# Changes to a nanobody against a GntR family regulator

The target is a GntR family transcriptional regulator from Peptoniphilaceae, possibly a single domain of it: MEIFLNDTKDPLYLKIFFAIREKIMLGQLKNNEQLPSVRELSTQLNVSVLTVKKAYDELEKNGLAFTIAGKGSFVKNIGIDSIKENKLLDIQKILEKILEDAESFGITKDDIENIIKYL

The starting nanobody, numbered sequentially along its chain: QVQLVESGGGLVQAGDSLTLSCAASGRTNSIFLMGWFRQHPGKEREFVASIYWFTKKTYYADSVKGRFTISRDDVKNMVYLQMNSLKPEDTAVYYCAAAEGGSDYDSAEDFAYWGQGTQVTVSS

Predicted complex (target, then binder):
């Protein structure tokens, strides 16, 4: 598994969590697919075993992974639809504020749709 | 502050089809998930089907899978339950429900808004 850590000030364990979550959300990791061992990923990323374990614990808290003793950690994507829908609700709230502010300048919904089309 | 109104219930024969409709009004831009539940005489409400608002991903109870279809109309804020190959055991009061949040697509506890229900009776 190849992952790229973002260039933010987040703790390393969250960077690993975000990178793996993104692969799960994009379908690059399938349900029940085995994640690398904590040691394997620690070596691959040149980070501590504790940091990787903390990232895997965060995945489990968020319903994105589970562990079978003696066999390893595995992708769990049951919550993907709920996570995606929550993000779309967040995006809708931001767009509503943008449209409300734009209205006071005579900028219409169609104008905003045209901006999106050119992105 | 979402209001839900069901329609389309009635008396039909086994093997018939029926379409239930649910009209959503009020603050519908906060809806996360819509669903149908049913209550058999003397029983608790049970999950039938649900649909995520934006992605339109659908879920069904095993007892109705392949026979029932949930769908929604974006423009009219309508959710439909198409019921095919109806059986007498489908006889129940059918409730439309909506959630503004939560995590479970089939848990009645996560649905904050409920309609008044529409009776479906399937005779043999």
């Amino acid at each position: 598994m190849e992952i790229f850590l973002n260039d933010t000030k987040d703790p390393l364990y969250l960077k690993i969590f975000f990178a793996i979550r993104e692969k799960i959300m994009l379908g690059q990791l399938k349900n029940n697919e085995q994640l690398p061992s904590v040691r394997e990923l620690s070596t691959q990323l040149n980070v501590s075993v504790l940091t990787v374990k903390k990232a895997y614990d965060e995945l489990e808290k968020n319903g994105l992974a589970f562990t079978i003793a003696g066999k390893g950690s595995f992708v769990k994507n049951i919550g993907i639809d709920s996570i995606k829908e929550n993000k779309l609700l967040d995006i809708q709230k931001i767009l509503e504020k943008i449209l409300e502010d734009a209205e006071s300048f005579g900028i219409t919904k169609d104008d905003i749709e045209n901006i999106i089309k050119y992105l | 502050q979402v209001q839900l109104v069901e329609s389309g219930g009635g008396l039909v024969q086994a093997g018939d089809s029926l379409t239930l409709s649910c009209a959503a009004s009020g603050r519908t831009n906060s809806i996360f998930l819509m669903g149908w539940f049913r209550q058999h005489p003397g029983k608790e409400r049970e999950f039938v089907a649900s649909i995520y608002w934006f992605t339109k991903k659908t879920y069904y109870a095993d007892s109705v899978k392949g026979r029932f279809t949930i769908s929604r109309d974006d423009v009219k804020n309508m959710v439909y339950l198409q019921m095919n190959s109806l059986k007498p055991e489908d006889t129940a009061v059918y409730y439309c429900a909506a959630a503004e949040g939560g995590s479970d697509y089939d848990s009645a506890e996560d649905f904050a808004y409920w309609g008044q229900g529409t009776q479906v009776t399937v005779s043999s």

All structures and outcomes here came from prediction, and none was measured in an experiment.

1. Phe32Leu changed a CDR1 residue of the nanobody whose ring lay against Ser82, Glu85 and Asn86 on a target helix. The mutant came out ahead in the prediction and became the incumbent. Leucine kept Glu85 and Asn86 and traded Ser82 for the target's Leu89, a natural partner for an aliphatic side chain and a plausible source of the gain. Elsewhere on the nanobody, Tyr59 settled against Asp81 and the Ser103 backbone hydrogen-bonded to Ser82, while Asn29 lost its bonds to the target's Gln92 and Glu96.

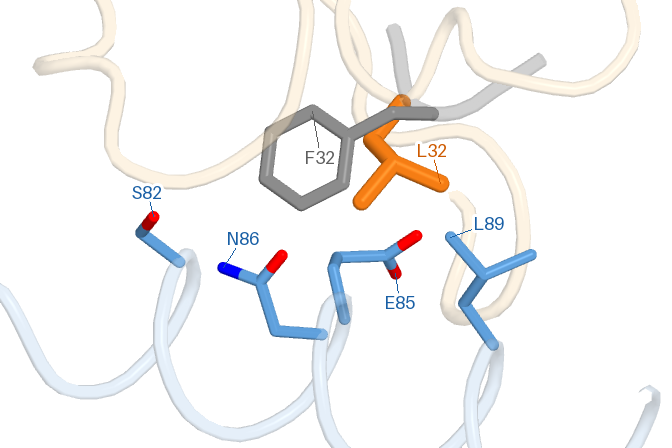
Phe32Leu beside Ser82, Glu85, Asn86 and Leu89, with the old side chain gray, the new one orange and target residues blue. In every panel, a dashed line is a polar contact in that particular model; the discussion ignores those that don't recur across predictions.

2. Thr55Val/Gly101Thr paired changes in CDR2 and CDR3. Thr55 had rested on the target's Lys84 and hydrogen-bonded to Glu85 through both backbone and side chain, while Gly101 only grazed Ser82 and Asn86. Computed binding went down sharply, and the complex could not be modelled with confidence. Valine has threonine's shape without its hydroxyl, so a lost bond to Glu85 was a reasonable suspect, but the added bulk at 101 may also have mattered.

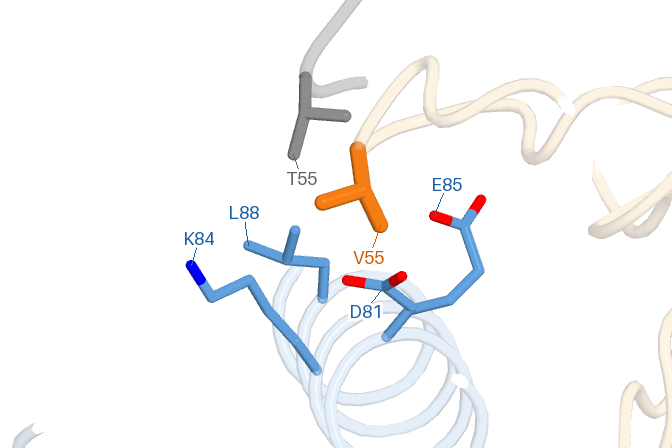
Thr55Val with the target's Asp81, Lys84, Glu85 and Leu88.

3. Phe54His altered a CDR2 ring that lay across the target's Glu85, Leu88, Leu89 and Gln92, with its backbone bonded to Glu85. This mutant ranked lower than the incumbent. Histidine still touched both leucines and added side-chain hydrogen bonds to Glu85 and Gln92. The nanobody's Asn29 regained its bond to Gln92, though Tyr59 no longer packed against Asp81. The new polar contacts probably did not repay the cost of covering leucines with a smaller, less hydrophobic ring.

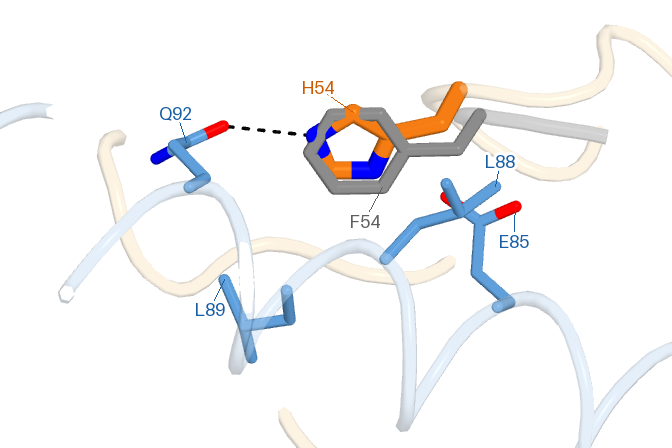
Phe54His among the target's Glu85, Leu88, Leu89 and Gln92.

4. Tyr59Ser shortened a CDR2 side chain that both leaned on the target's Asp81 and hydrogen-bonded to it. The calculation disfavored the mutant and gave no reliable pose. Serine also carries a hydroxyl, but it was probably too short to reach the carboxylate, and it offered no ring for packing.

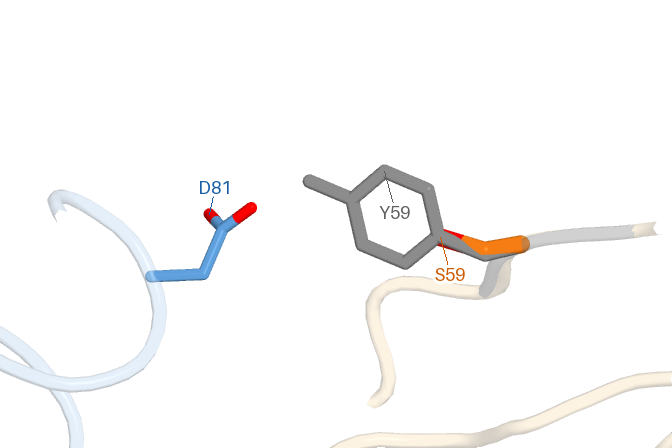
Tyr59Ser near the target's Asp81, with the mutant laid onto the earlier design's pose.

5. Trp53Phe changed a CDR2 residue whose only steady contact was a backbone hydrogen bond to the target's Glu85. Computed binding was essentially unchanged, and the incumbent stayed. Phenylalanine made the same bond, as one would expect of a main-chain contact that needed nothing particular from the indole.

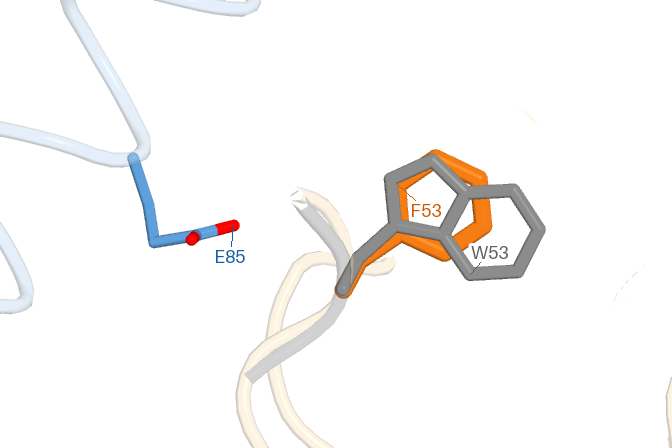
Trp53Phe next to the target's Glu85.

6. Gly102Glu put an acidic side chain on a CDR3 residue whose backbone had bonded to the target's Ser82. The mutant ranked about level with the incumbent and was not carried forward. Glutamate only brushed Ser82 and Asn86, and the old bond disappeared, while the backbone of the neighboring Gly101 found the target's Asn86. One bond seemed to have compensated for the other.

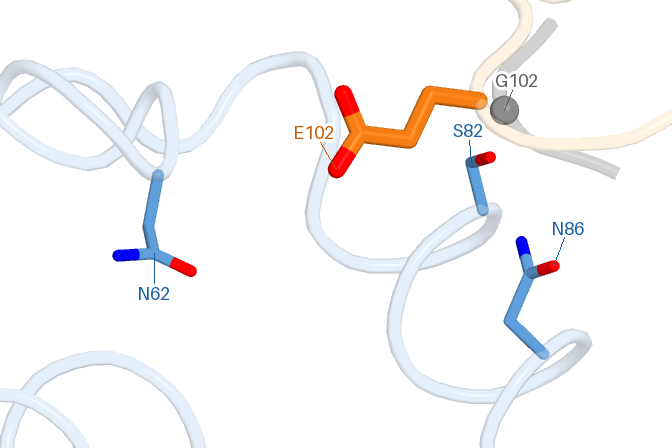
Gly102Glu with the target's Asn62, Ser82 and Asn86.

7. Gly102Ser placed a small polar side chain on the same glycine, whose backbone bonded to the target's Ser82 in the incumbent. The prediction hardly told the two designs apart, so the glycine remained. Serine behaved as glutamate had, barely reaching Ser82 and Asn86 while the nanobody's Gly101 bonded to Asn86. Position 102 apparently had room for a side chain, but neither polar one found a useful partner.

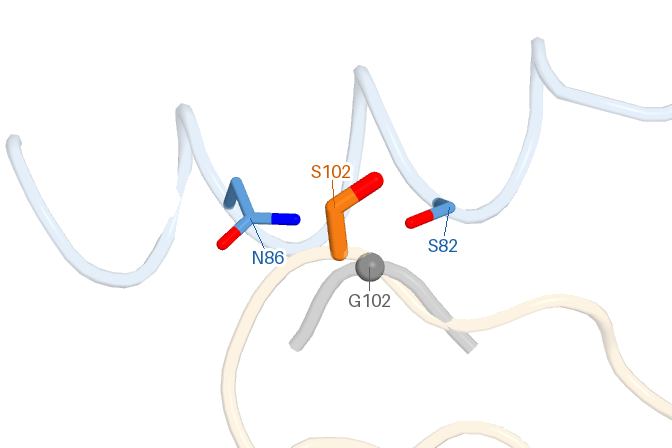
Gly102Ser beside the target's Ser82 and Asn86.

8. Tyr52Phe removed the hydroxyl from a CDR2 ring that sat on the target's Asp81, Ser82 and Glu85. The mutant came out behind in the prediction. Phenylalanine covered the same residues, but the nanobody lost the Trp53 backbone bond to Glu85 and the packing of Tyr59 on Asp81. The hydroxyl may have helped to seat the loop on this polar surface, although it had shown no hydrogen bond of its own to the target.

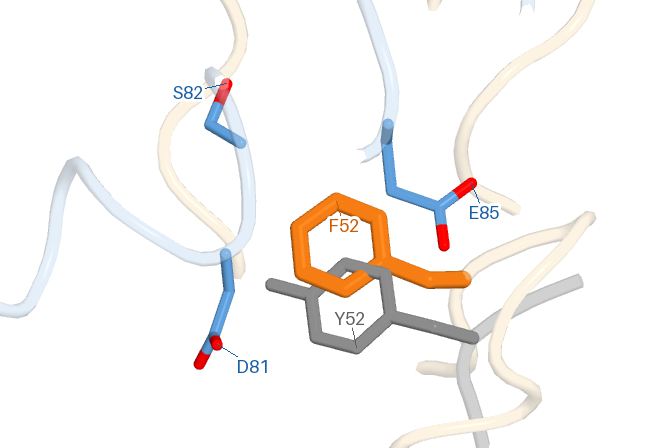
Tyr52Phe against the target's Asp81, Ser82 and Glu85.

9. Thr55Lys, made alone, replaced the threonine that touched the target's Lys84 and hydrogen-bonded to Glu85. It ranked far worse, with no trustworthy model of the complex. A lysine might in principle have paired with Glu85, but it would also have brought a long, positive side chain up to Lys84. Both lysine and the earlier valine lacked the short-reach hydroxyl, which suggested that this group mattered.

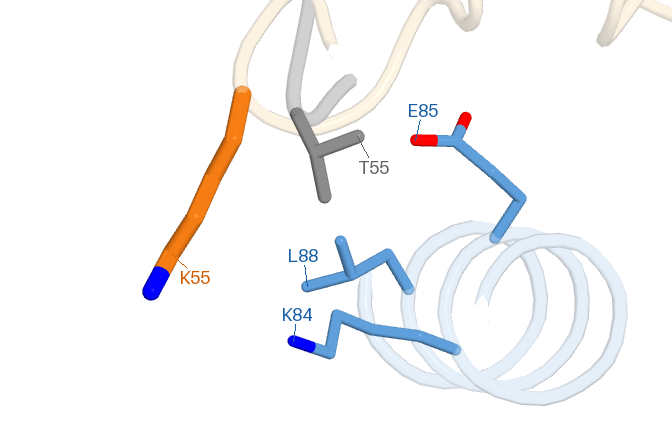
Thr55Lys near the target's Lys84, Glu85 and Leu88, with the mutant laid onto the earlier design's pose.

10. Leu32Lys/Trp53Asn changed the leucine lying on the target's Glu85, Asn86 and Leu89, along with the tryptophan whose backbone bonded to Glu85. Computed binding went down. Lys32 hydrogen-bonded to Ser82 and Asn86 and still touched Glu85 and Leu89, but Asn53 all but lost contact with Glu85. The nanobody's Asn29 regained Gln92, while the Tyr59 packing on Asp81 and the Ser103 bond to Ser82 disappeared. Either a charge beside Leu89 or the loss of an aromatic ring at 53 could have been responsible.

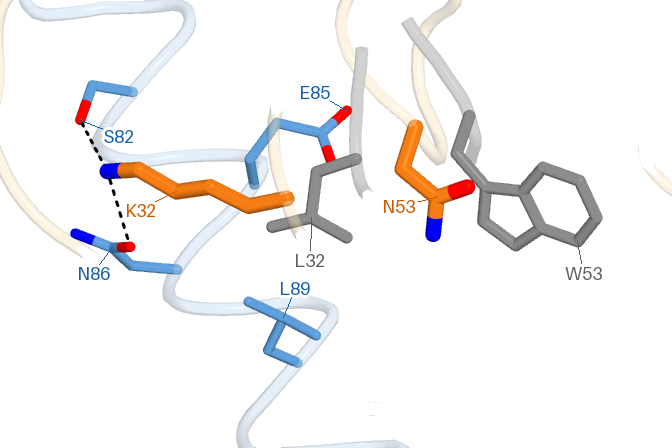
Leu32Lys/Trp53Asn with the target's Ser82, Glu85, Asn86 and Leu89.

11. Asp104Ser removed a charge from a CDR3 position that had no steady contact with the target. The ranking scarcely moved, and the incumbent was retained. Serine found no partner either, and the nanobody's Ser103 lost its backbone bond to Ser82 at no evident cost. Neither side chain seemed to contribute much here.

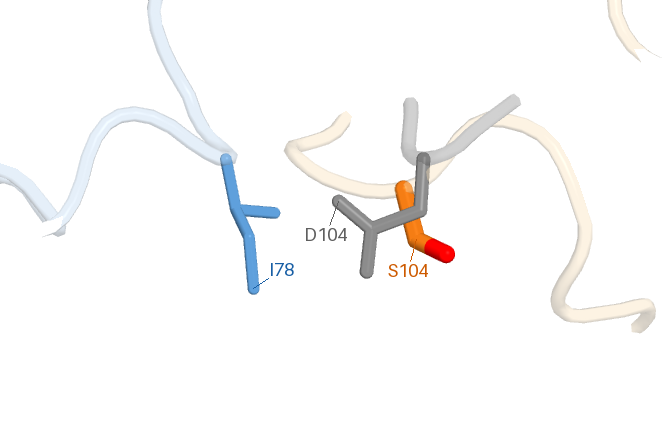
Asp104Ser near the target's Ile78.

12. Tyr52Gly/Tyr59Ser took away both the ring covering the target's Asp81, Ser82 and Glu85 and the tyrosine hydrogen-bonded to Asp81. The calculation strongly disfavored this mutant and could not place it confidently. Tyr59Ser alone had cost less, so stripping position 52 probably added to the damage, by removing packing surface and perhaps by loosening CDR2.

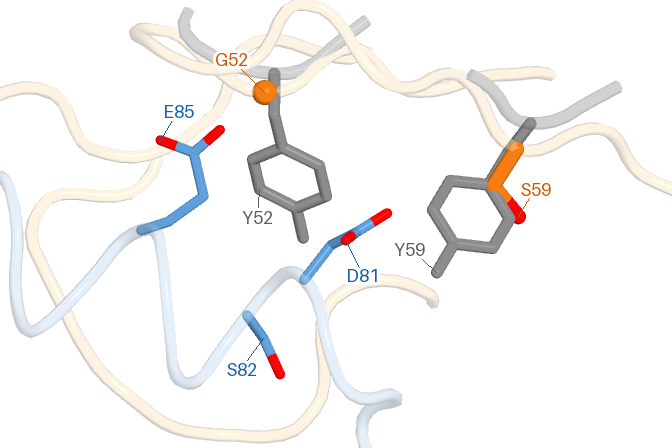
Tyr52Gly/Tyr59Ser with the target's Asp81, Ser82 and Glu85.

13. Phe54Leu put an aliphatic side chain in place of the ring spanning the target's Glu85, Leu88, Leu89 and Gln92. The mutant ranked worse. Leucine kept the backbone bond and the packing on Glu85 and both leucines, but it fell short of Gln92, and the nanobody's Leu32 lost Leu89. Taken with the histidine result, this suggested that the site needed phenylalanine's size and shape as well as its hydrophobicity.

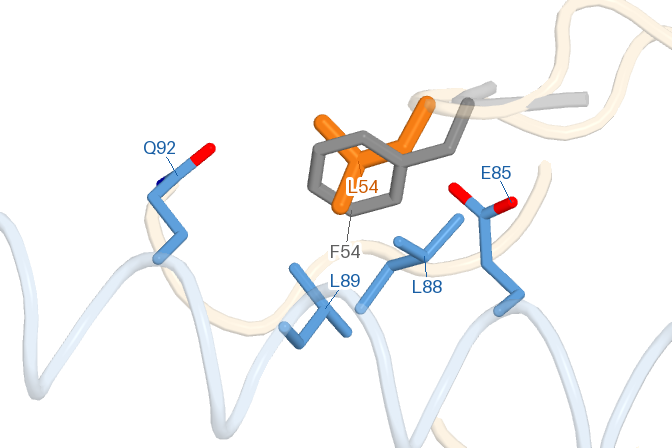
Phe54Leu among the target's Glu85, Leu88, Leu89 and Gln92.

14. Gly102Phe/Ser103Ala changed adjacent CDR3 residues, each of which had held the target's Ser82 through a backbone hydrogen bond. Computed binding went up greatly, and this mutant became the incumbent. Phe102 nestled among the target's Arg21, Met25, Leu64, Ile78, Ser82, Ile83 and Asn86 and made a main-chain hydrogen bond with Asn62, while Ala103 kept the bond to Ser82. The nanobody's Gly101 also bonded to Asn86, and its Asp110 formed a salt bridge with Lys76. Burying a ring in a largely hydrophobic pocket that glutamate and serine had left unused was the likeliest explanation, although neither change was tested alone.

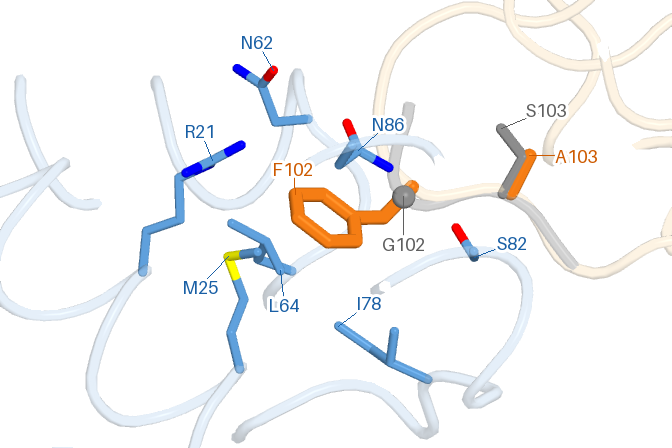
Gly102Phe/Ser103Ala with the target's Arg21, Met25, Asn62, Leu64, Ile78, Ser82 and Asn86, the old binder laid onto the new pose.

15. Tyr52Leu/Gly101Pro replaced the ring on the target's Asp81, Ser82 and Glu85 and the glycine whose backbone now bonded to Asn86. The prediction put this mutant far behind the incumbent, without a dependable pose. Leucine lacked tyrosine's flat face and hydroxyl, while proline restricts the backbone and has no amide hydrogen to donate. Either could have upset its loop, and their effects could not be separated.

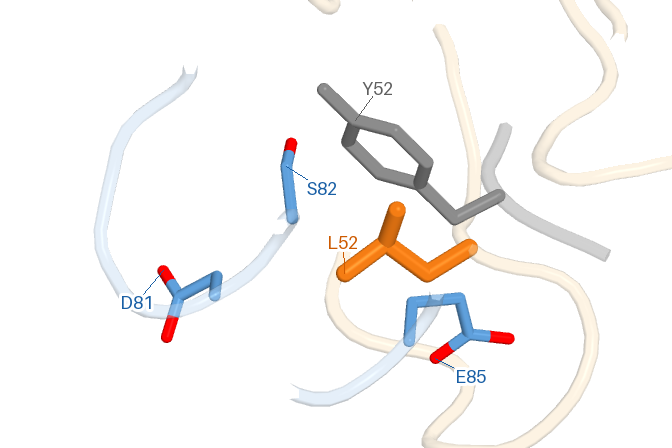
Tyr52Leu beside the target's Asp81, Ser82 and Glu85.

16. Ser30Glu/Phe54Trp combined a change at a CDR1 serine that just brushed the target's Leu89 with an enlargement of the ring on Glu85, Leu88, Leu89 and Gln92. The mutant ranked much lower. Glu30 packed on Leu89 and formed a salt bridge with the target's Lys93, while Trp54 kept its other contacts but lost Leu89. Over in CDR3, Phe102 came away from Met25 and Ser82 and lost its bond with Asn62. One or both changes may have shifted the nanobody enough to spoil the fit in that pocket.

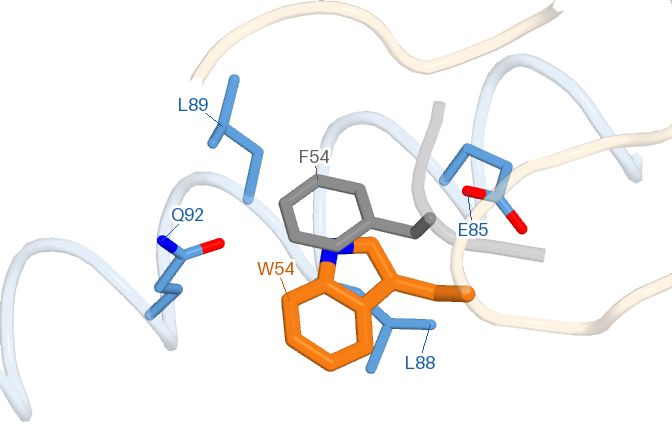
Phe54Trp among the target's Glu85, Leu88, Leu89 and Gln92.

17. Asp104Asn swapped a carboxylate for an amide at the CDR3 position that still had no steady target contact. The calculation favored the mutant, which became the incumbent. Asn104 hydrogen-bonded to the backbone of Asn77 and Gly79 in a target loop, and the nanobody's Phe102 gained a backbone bond to Lys76 while giving up its packing on Ser82. An amide can donate to backbone carbonyls, as a charged aspartate cannot, which probably explained the gain. The serine tried earlier may have been too short, though it was tested before Phe102 arrived.

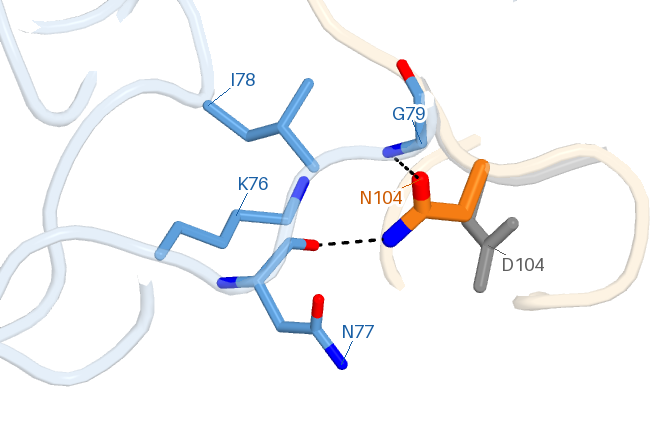
Asp104Asn alongside the target's Lys76, Asn77, Ile78 and Gly79.

18. Asn104Tyr put an aromatic ring in place of the amide bonded to the target's backbone at Asn77 and Gly79. Computed binding fell steeply, and the asparagine was kept. Tyrosine merely rested on Gly79, with those hydrogen bonds gone, and the nanobody's Phe102 lost its bond to Lys76. The bulky ring probably kept CDR3 from lying close against this loop.

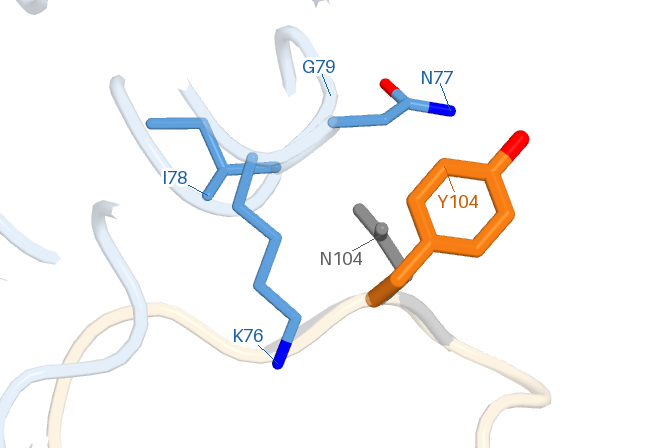
Asn104Tyr alongside the target's Lys76, Asn77, Ile78 and Gly79.

The best design was mutant 17, which carried Phe32Leu/Gly102Phe/Ser103Ala/Asp104Asn and ranked far better than the starting nanobody, with a confidently predicted interface: QVQLVESGGGLVQAGDSLTLSCAASGRTNSILLMGWFRQHPGKEREFVASIYWFTKKTYYADSVKGRFTISRDDVKNMVYLQMNSLKPEDTAVYYCAAAEGFANYDSAEDFAYWGQGTQVTVSS

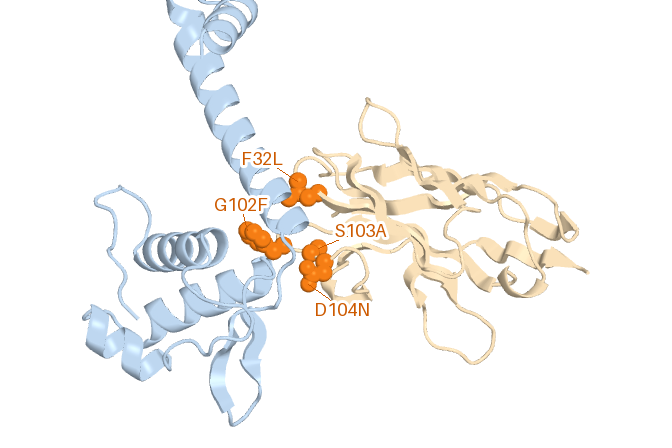
The whole final complex, with the target pale blue, the binder pale orange and the side chains that differ from the start as orange spheres.

Along the target helix from Asp81 to Gln92, the predictions favored keeping the nanobody's CDR2 contacts: tyrosines at 52 and 59 over Asp81, a threonine at 55 bonded to Glu85, and a phenylalanine at 54 across Leu88 and Leu89. Position 53 worked through its backbone and accepted either tryptophan or phenylalanine. In CDR1, leucine at 32 was preferred to the original ring, and it reached the target's Leu89.

In CDR3, the predictions favored a phenylalanine at 102, introduced together with alanine at 103, in the target pocket formed by Arg21, Met25, Leu64, Ile78 and Ile83. They also favored a compact amide at 104 for the backbone of the target's Asn77 and Gly79. The nanobody's Gly101 bond to Asn86 and Asp110 salt bridge to Lys76 completed the modelled interface.

The calculation argued against trimming either tyrosine, replacing Thr55 or Phe54, and putting a bulky ring at 104. Changes at Gly101 appeared only in disfavored pairs, so the case for glycine there was less certain. New hydrogen bonds or salt bridges did not raise computed binding when they came at the expense of existing packing.